Interviewer: The target is a putative pterin-4-alpha-carbinolamine dehydratase: MMSLTEKKCVPCEGGVPTIQGQEIENYTCQLKSKWTVVEEKLLRREFTFPDFVTALAFVNKVGAIAEEEGHHPDLHLSYGKVVVELWTHAIQGLSENDFIVAAKIDALGF

The starting antibody Fv, numbered sequentially along each chain, is: VH: QVQLVQSGAEVKKPGASVKVSCKAFGYNFTDSEIHWVRQAPGQGLEWVGWINPNNGNTNYAQKFQGRVTMTRDTSISTAYMELSRLRSDDTAVYYCARTQRDSTMLDIWGQGTMVTVSS VL: DIQMTQSPSSVSASVGDRVTIACRASESISNRLNWYQQRPGKAPQLLIYAASRLASGVPSRFSGSGSGTDFTLTINSLQPEDFATYYCQQKTKGSYTFGGGTKLEIK

Predicted complex (target, then binder):
């Protein structure tokens, strides 16, 4: 059985059903950190840092994961804080890709 | 129904410019990229560039840098491609096509616009 | 930029035949390869995405395989409507590249 960090993102074709209900819990229980699930449509997690340069370094590490996977979060960078939001635009909700990237971000150890 | 509808055929002289429109229906225009791909008669597909309709950012193939401008009007869900200083080898069918965010696939294509450049 | 090489440039085959079309990337693109079918006088249409996934409405006689640099499109039991040109395509670093195309002619 493959862990989320061992999986690779695959683009979603529009019209594929979103991950909802119990299936969300089946995925979130696999995450090492607590990600907020907002309205069954996106994952959100806030990260805090001592200064701007440290937060920017984290953003760049998340960016590298996103580019490798071909699946990109929304990143909100401010002084000492980064809010990461993951969702799949093609289906306007959650896909396995969102959980794969969340797990890989968690693996960064922040 | 999701579709892209393009402006009609154009005949131009060398040195002129052409502006092709691509109107989107059936989806939120700003949620997807619009690509332009051309095909000279009897030839293969050649990527020209793309525009992000949400923010207006563009990326052009190097071959077209300095001659192509891609714009959009979000109020009418329409993308535009303008090609300047036309040459006879710009004669082609110009397609618009969309890619949804984080997708590499061009899942919806316009019908194509024939641009003929002749003296 | 990544170069995409398609082979053969054309192929002639009979209804019912199995046809295989190759596409090679100049460097690894993982599974991020798409195939398009273009019938004469028509716009291209998405056929296969992510190397092996069929787009909606595409018959199961079509299949794609490969990863990294070498990819194939296979048509099992060729039908008359499959007369078309097939293109592979990839995206890296914001740029799209198409293969040169393979024209499939039905005998």
């Amino acid at each position: 059985m493959m862990s989320l960090t061992e999986k690779k993102c695959v683009p979603c074709e529009g019209g594929v059903p979103t991950i909802q209900g119990q299936e969300i819990e089946n995925y979130t229980c696999q995450l090492k950190s607590k990600w907020t699930v907002v309205e069954e449509k996106l994952l959100r997690r806030e990260f805090t840092f001592p200064d701007f340069v440290t937060a920017l370094a984290f953003v760049n590490k998340v960016g590298a994961i996103a580019e490798e996977e071909g699946h990109h979060p929304d990143l909100h960078l401010s002084y000492g804080k980064v809010v990461v939001e993951l969702w799949t635009h093609a289906i306007q909700g959650l896909s396995e890709n969102d959980f794969i990237v969340a797990a890989k971000i968690d693996a960064l150890g922040f | 129904q999701v579709q892209l509808v393009q402006s009609g055929a154009e005949v131009k002289k060398p040195g002129a410019s052409v502006k092709v429109s691509c109107k989107a229906f059936g989806y939120n225009f700003t949620d997807s990229e619009i690509h332009w791909v051309r095909q000279a008669p009897g030839q293969g597909l050649e990527w020209v560039g793309w525009i992000n309709p949400n923010n207006g950012n563009t990326n052009y193939a190097q071959k077209f840098q300095g001659r192509v401008t891609m714009t959009r009007d979000t109020s009418i869900s329409t993308a535009y491609m303008e090609l300047s200083r036309l040459r006879s080898d710009d004669t082609a069918v110009y397609y618009c096509a969309r890619t949804q965010r984080d997708s590499t696939m061009l899942d919806i294509w316009g019908q194509g616009t024939m641009v003929t450049v002749s003296s | 930029d990544i170069q995409m090489t398609q082979s053969p440039s054309s192929v002639s085959a009979s209804v019912g035949d199995r046809v295989t079309i190759a596409c090679r990337a100049s460097e690894s693109i993982s599974n991020r390869l798409n195939w398009y079918q273009q019938r004469p006088g028509k716009a291209p249409q998405l056929l296969i995405y992510a190397a092996s996934r069929l787009a909606s409405g595409v018959p199961s006689r079509f299949s794609g395989s490969g990863s990294g640099t070498d990819f194939t499109l296979t048509i099992n039991s060729l039908q008359p409507e499959d007369f078309a040109t097939y293109y592979c395509q990839q995206k890296t670093k914001g740029s799209y590249t198409f293969g040169g195309g393979t024209k499939l002619e039905i005998k």

Designer: Every structure and outcome here comes from comparing computed models, and none is measured.

Interviewer: The first step is light R53N. What happens?

Designer: It ranks worse than the start. Light R53, in CDR-L2, rests against the target's V10. The asparagine variant cannot be placed reliably, so I can only infer that a shorter side chain fails to reach that valine. The start remains the current lead.

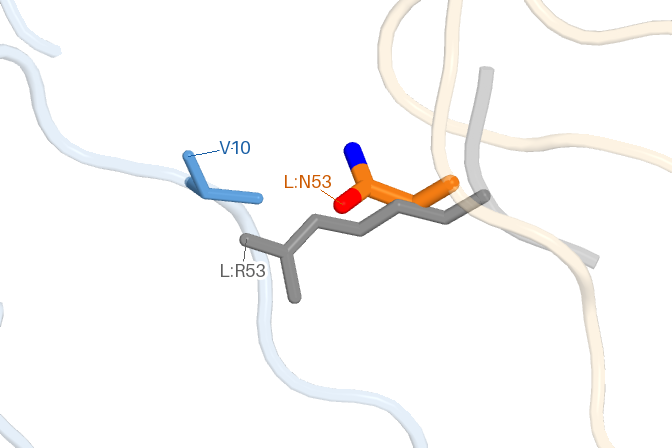
Light R53N near target V10, with the old side chain in gray, the new one in orange and the target in blue. Each close-up shows one of several predicted models, with close polar atoms joined by dashes; some don't hold up in repeat predictions, and the text doesn't count them.

Interviewer: What about heavy R101K together with light Y49D?

Designer: Predicted binding is far weaker. Heavy R101, in CDR-H3, forms a salt bridge with target D74, hydrogen-bonds to the backbone of target H72, and both lies against and hydrogen-bonds to target H89. Light Y49, a framework residue, leans on target E13. The variant has no dependable pose. Lysine lacks arginine's broad hydrogen-bonding group, and aspartate would bring negative charge near a glutamate, so either mutation could be responsible.

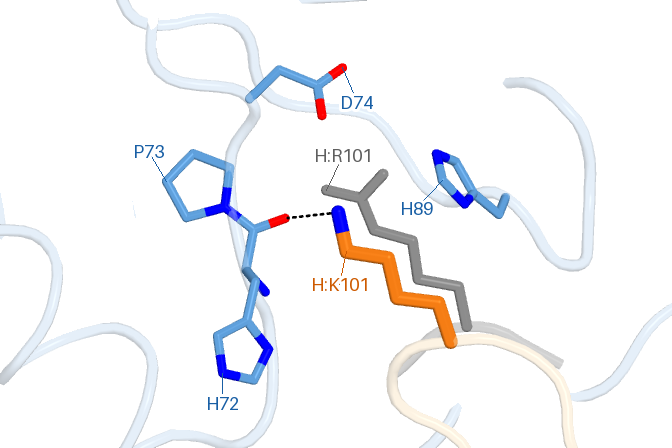
Heavy R101K with target H72, P73, D74 and H89.

Interviewer: How do heavy Q100Y and heavy D102G fare as a pair?

Designer: They rank far worse. Both lie in CDR-H3, where Q100 touches target A90, while D102 fits against target G70, H71 and H72 and hydrogen-bonds to the histidines. The new contacts are uncertain. Glycine removes the carboxylate and can loosen a loop, and tyrosine adds bulk, but this step cannot separate their effects.

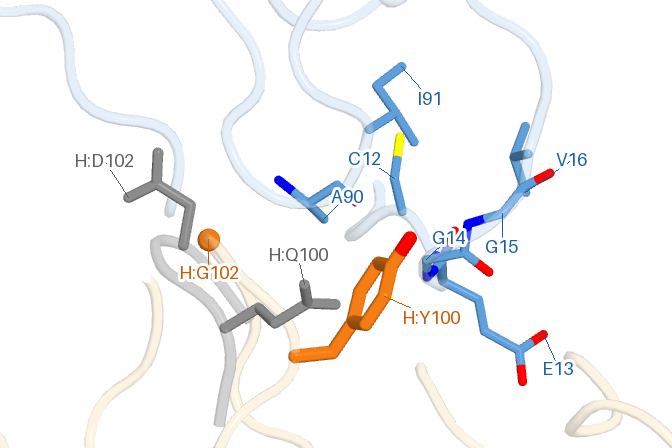
Heavy Q100Y and D102G, laid onto the earlier design's pose, with target C12 to V16, A90 and I91.

Interviewer: And heavy R101W alone?

Designer: That is a much poorer predicted binder, and the model cannot settle on how it sits. Tryptophan is large and could in principle stack on a histidine, but it has no charge to pair with target D74. I infer that size alone cannot replace arginine's polar contacts.

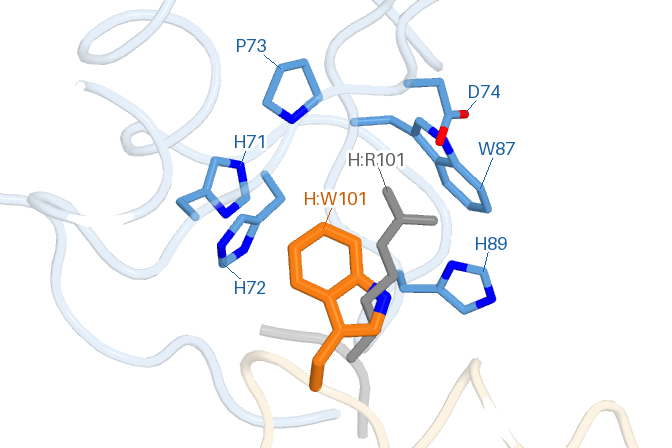
Heavy R101W with target H71 to D74, W87 and H89.

Interviewer: What do light S30R and light S56R do together?

Designer: They are predicted to strengthen binding. In CDR-L1, S30 only grazes target K8, whereas R30 forms a salt bridge with target E68 and hydrogen-bonds to its backbone. In CDR-L2, R56 keeps the backbone hydrogen bond to target E13 and gives up serine's side-chain bond, but now lies along target E13 and G15 and bonds to the G15 backbone. A close approach of like charges, light R32 and target K8, also disappears.

Long, positive side chains plausibly suit these acidic patches, though neither mutation can take the credit alone. Both are carried forward in the current lead.

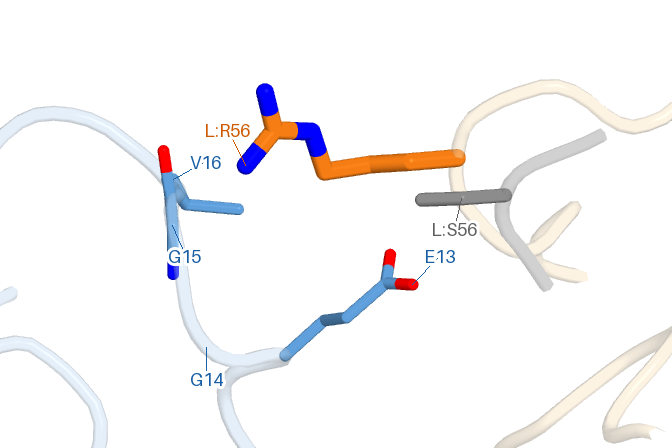
Light S56R with target E13, G14, G15 and V16.

Interviewer: From that lead, what does heavy D102I do?

Designer: It is computed to be highly unfavorable. The aspartate sits against target G70 and H71 and hydrogen-bonds to H71 and H72, including the H72 backbone. No trustworthy pose emerges for isoleucine, but its nonpolar side chain cannot accept hydrogen bonds, which probably explains the drop.

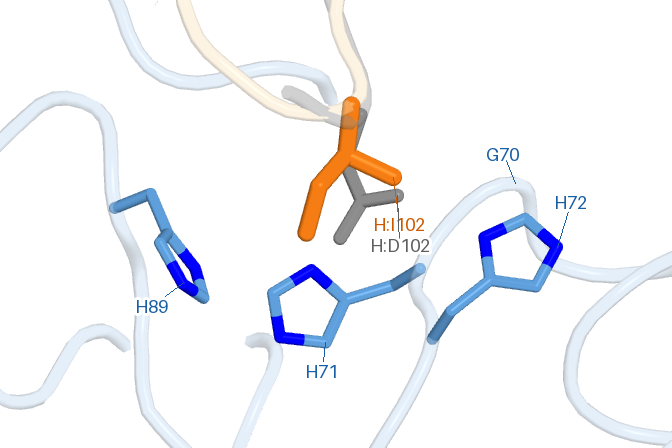
Heavy D102I, laid onto the earlier design's pose, with target G70, H71, H72 and H89.

Interviewer: How does heavy R101S compare?

Designer: It ranks far worse. In the current lead, the arginine engages target D74 and H89 and the backbone of target H72 and P73. The variant's placement is unclear, but serine is neutral and presumably much too short to span those partners.

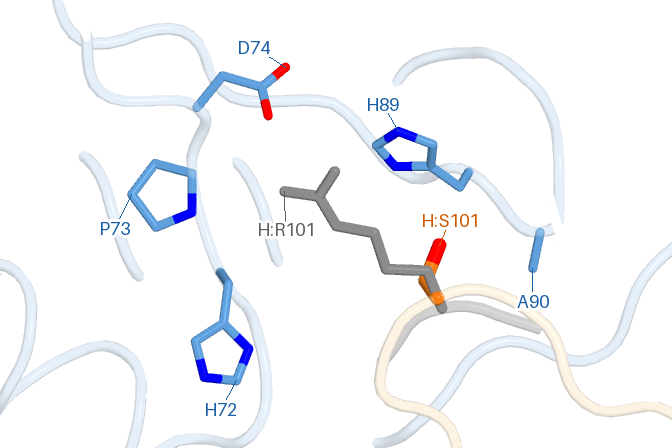
Heavy R101S, laid onto the earlier design's pose, with target H72, P73, D74, H89 and A90.

Interviewer: The next step combines light R32N and light Y49F. What is the result?

Designer: Predicted binding is weaker. Light R32, in CDR-L1, hydrogen-bonds to the backbone of target E68, while asparagine there makes no lasting contact. Light F49 still rests on target E13, as the tyrosine does. The lost bond at light 32 is the visible change, but I cannot rule out a cost from removing the tyrosine hydroxyl.

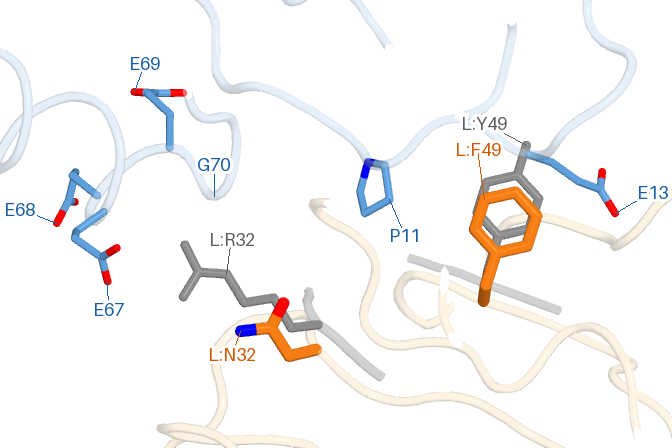
Light R32N and Y49F with target P11, E13 and E67 to G70.

Interviewer: What about heavy R101Y with light R30S?

Designer: The pair is predicted to weaken binding greatly, and its pose is unresolved. Light 30 returns to serine, which cannot form a salt bridge with target E68, and tyrosine at heavy 101 cannot form one with target D74. The earlier single mutations make heavy 101 a likely cause, though both changes may contribute.

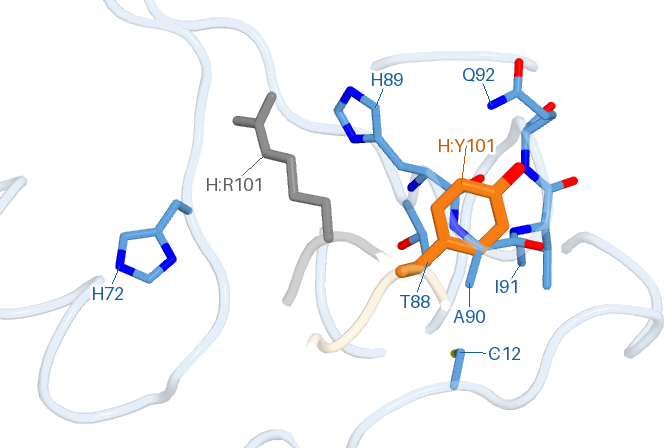
Heavy R101Y, laid onto the earlier design's pose, with target C12, H72 and T88 to Q92.

Interviewer: And heavy S103H?

Designer: It is a far poorer predicted binder. This CDR-H3 serine only brushes target P11, and the histidine variant has no reliable placement, so the contacts do not explain the result. Perhaps a ring crowds the site or reshapes the loop.

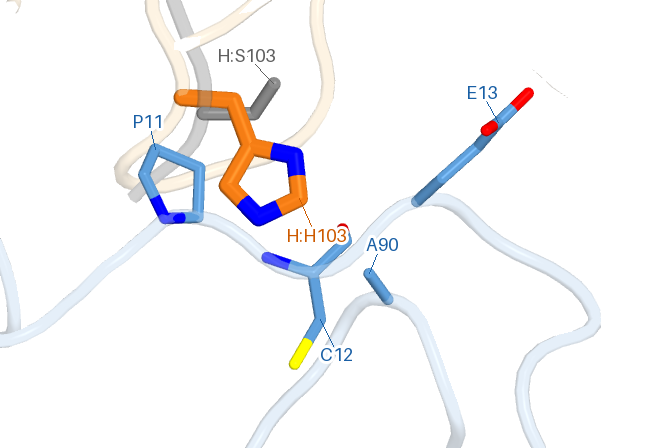
Heavy S103H with target P11, C12, E13 and A90.

Interviewer: How does light R56H turn out?

Designer: It ranks far worse. The arginine runs along target E13 and G15, hydrogen-bonding to each. The model is unsure where the variant sits. Histidine is shorter and mostly uncharged, and its rigid ring may fit this loop poorly.

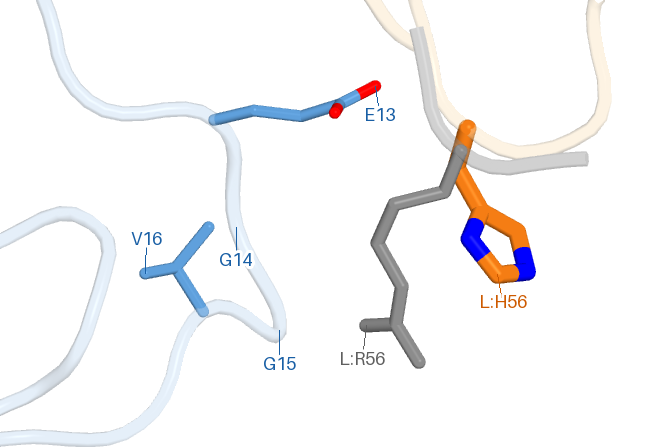
Light R56H with target E13, G14, G15 and V16.

Interviewer: What happens with light Y49K?

Designer: Predicted binding is much weaker. Lysine might seem a natural partner for target E13, but no convincing pose appears. Possibly the flat surface that tyrosine lays against that glutamate matters more than an opposite charge.

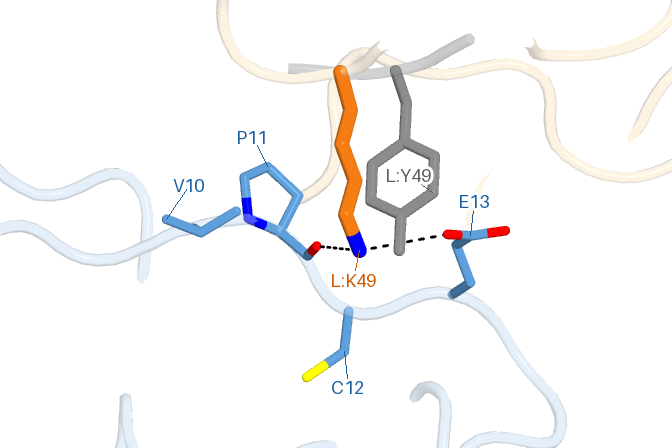
Light Y49K with target V10, P11, C12 and E13.

Interviewer: What does heavy Q100Y do on its own?

Designer: It is computed to be favorable and joins the current lead. Glutamine touches only target A90, whereas tyrosine spreads across target G14, H89 and A90. Elsewhere, heavy D31 comes to rest on target Q92 and heavy M105 on target P11. Heavy R101 loses its hydrogen bond to the target's P73 backbone, and heavy D102 its bond to target H71, so the broader packing seems to outweigh those losses. This also suggests that heavy D102G was the damaging half of the earlier pair, although the lead has changed since.

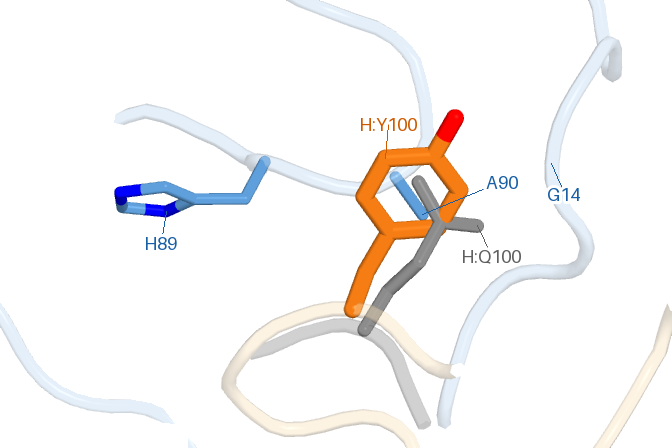
Heavy Q100Y with target G14, H89 and A90.

Interviewer: How about heavy S32A?

Designer: It ranks better and is also kept. Neither serine nor alanine at this CDR-H1 position holds a steady contact with the target, so the contacts offer no explanation. An indirect effect on loop shape is only a guess.

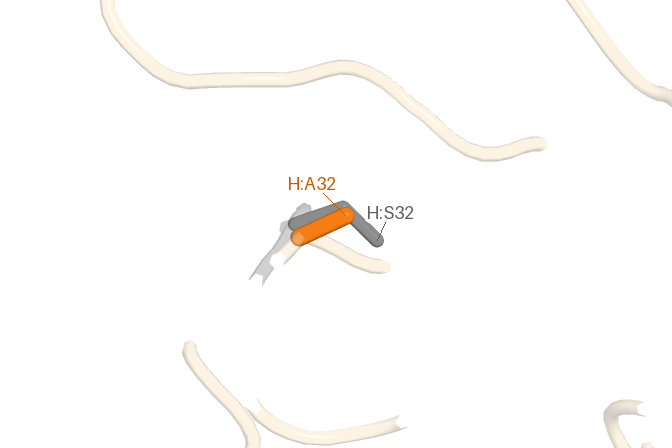
Heavy S32A, with no target residue close enough to be drawn.

Interviewer: And light Y49K, made on this lead?

Designer: It is predicted to weaken binding, by a smaller margin than before. Here tyrosine both rests on target E13 and hydrogen-bonds to it. Lysine stays against E13, forms a salt bridge with it and bonds to the target's P11 backbone. Heavy D107 also gains a bond to the backbone of target G14, and light L46 touches target E13. These gains do not account for the lower ranking. A flexible, charged side chain may cost more to fix in place and strip of water than a ring does. The tyrosine stays.

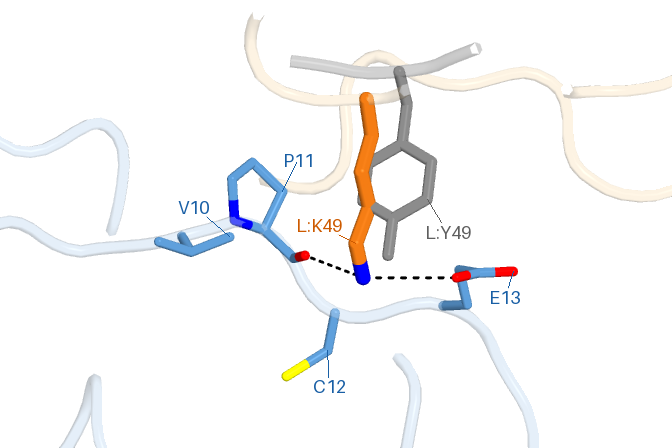
Light Y49K beside target V10, P11, C12 and E13.

Interviewer: Which design ranks best overall?

Designer: The one carrying light S30R, light S56R, heavy Q100Y and heavy S32A. It ranks far better than the start, and its interface is predicted with moderate confidence.

Its sequence is: VH: QVQLVQSGAEVKKPGASVKVSCKAFGYNFTDAEIHWVRQAPGQGLEWVGWINPNNGNTNYAQKFQGRVTMTRDTSISTAYMELSRLRSDDTAVYYCARTYRDSTMLDIWGQGTMVTVSS VL: DIQMTQSPSSVSASVGDRVTIACRASESIRNRLNWYQQRPGKAPQLLIYAASRLARGVPSRFSGSGSGTDFTLTINSLQPEDFATYYCQQKTKGSYTFGGGTKLEIK

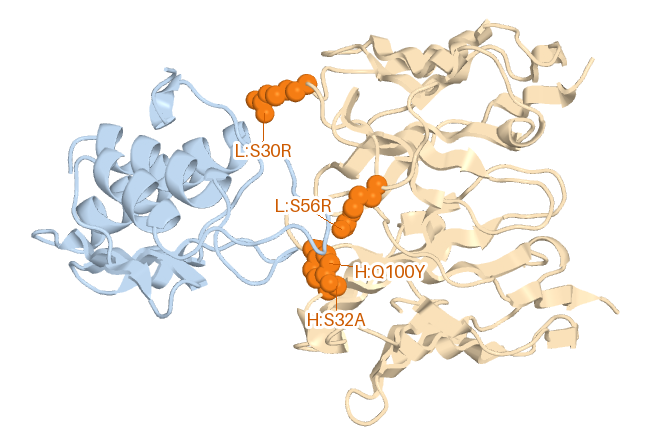
The whole final complex, with the target in pale blue, the binder in pale orange and side chains that differ from the start as orange spheres.

Interviewer: So what does this target want from a binder?

Designer: The predictions favor an interface centered on CDR-H3. That means tyrosine at heavy 100 to cover target H89 and A90, arginine at heavy 101 to reach target D74, H89 and the H72 backbone, and aspartate at heavy 102 to hydrogen-bond with target H72. Small residues are preferred at heavy 103, where serine outranks histidine, and heavy 32, where alanine outranks serine, for reasons the contacts leave open.

On the light chain, they favor arginines at 30 and 56, introduced together, facing target E68 and E13. They also favor keeping light Y49 against target E13, light R53 against target V10 and probably light R32 at the target's E68 backbone.

They argue against replacing heavy R101 with a small or aromatic residue, and against isoleucine at heavy 102, asparagine at light 53 or histidine at light 56. Lysine at light 49 is disfavored too, even when it is modelled making a salt bridge.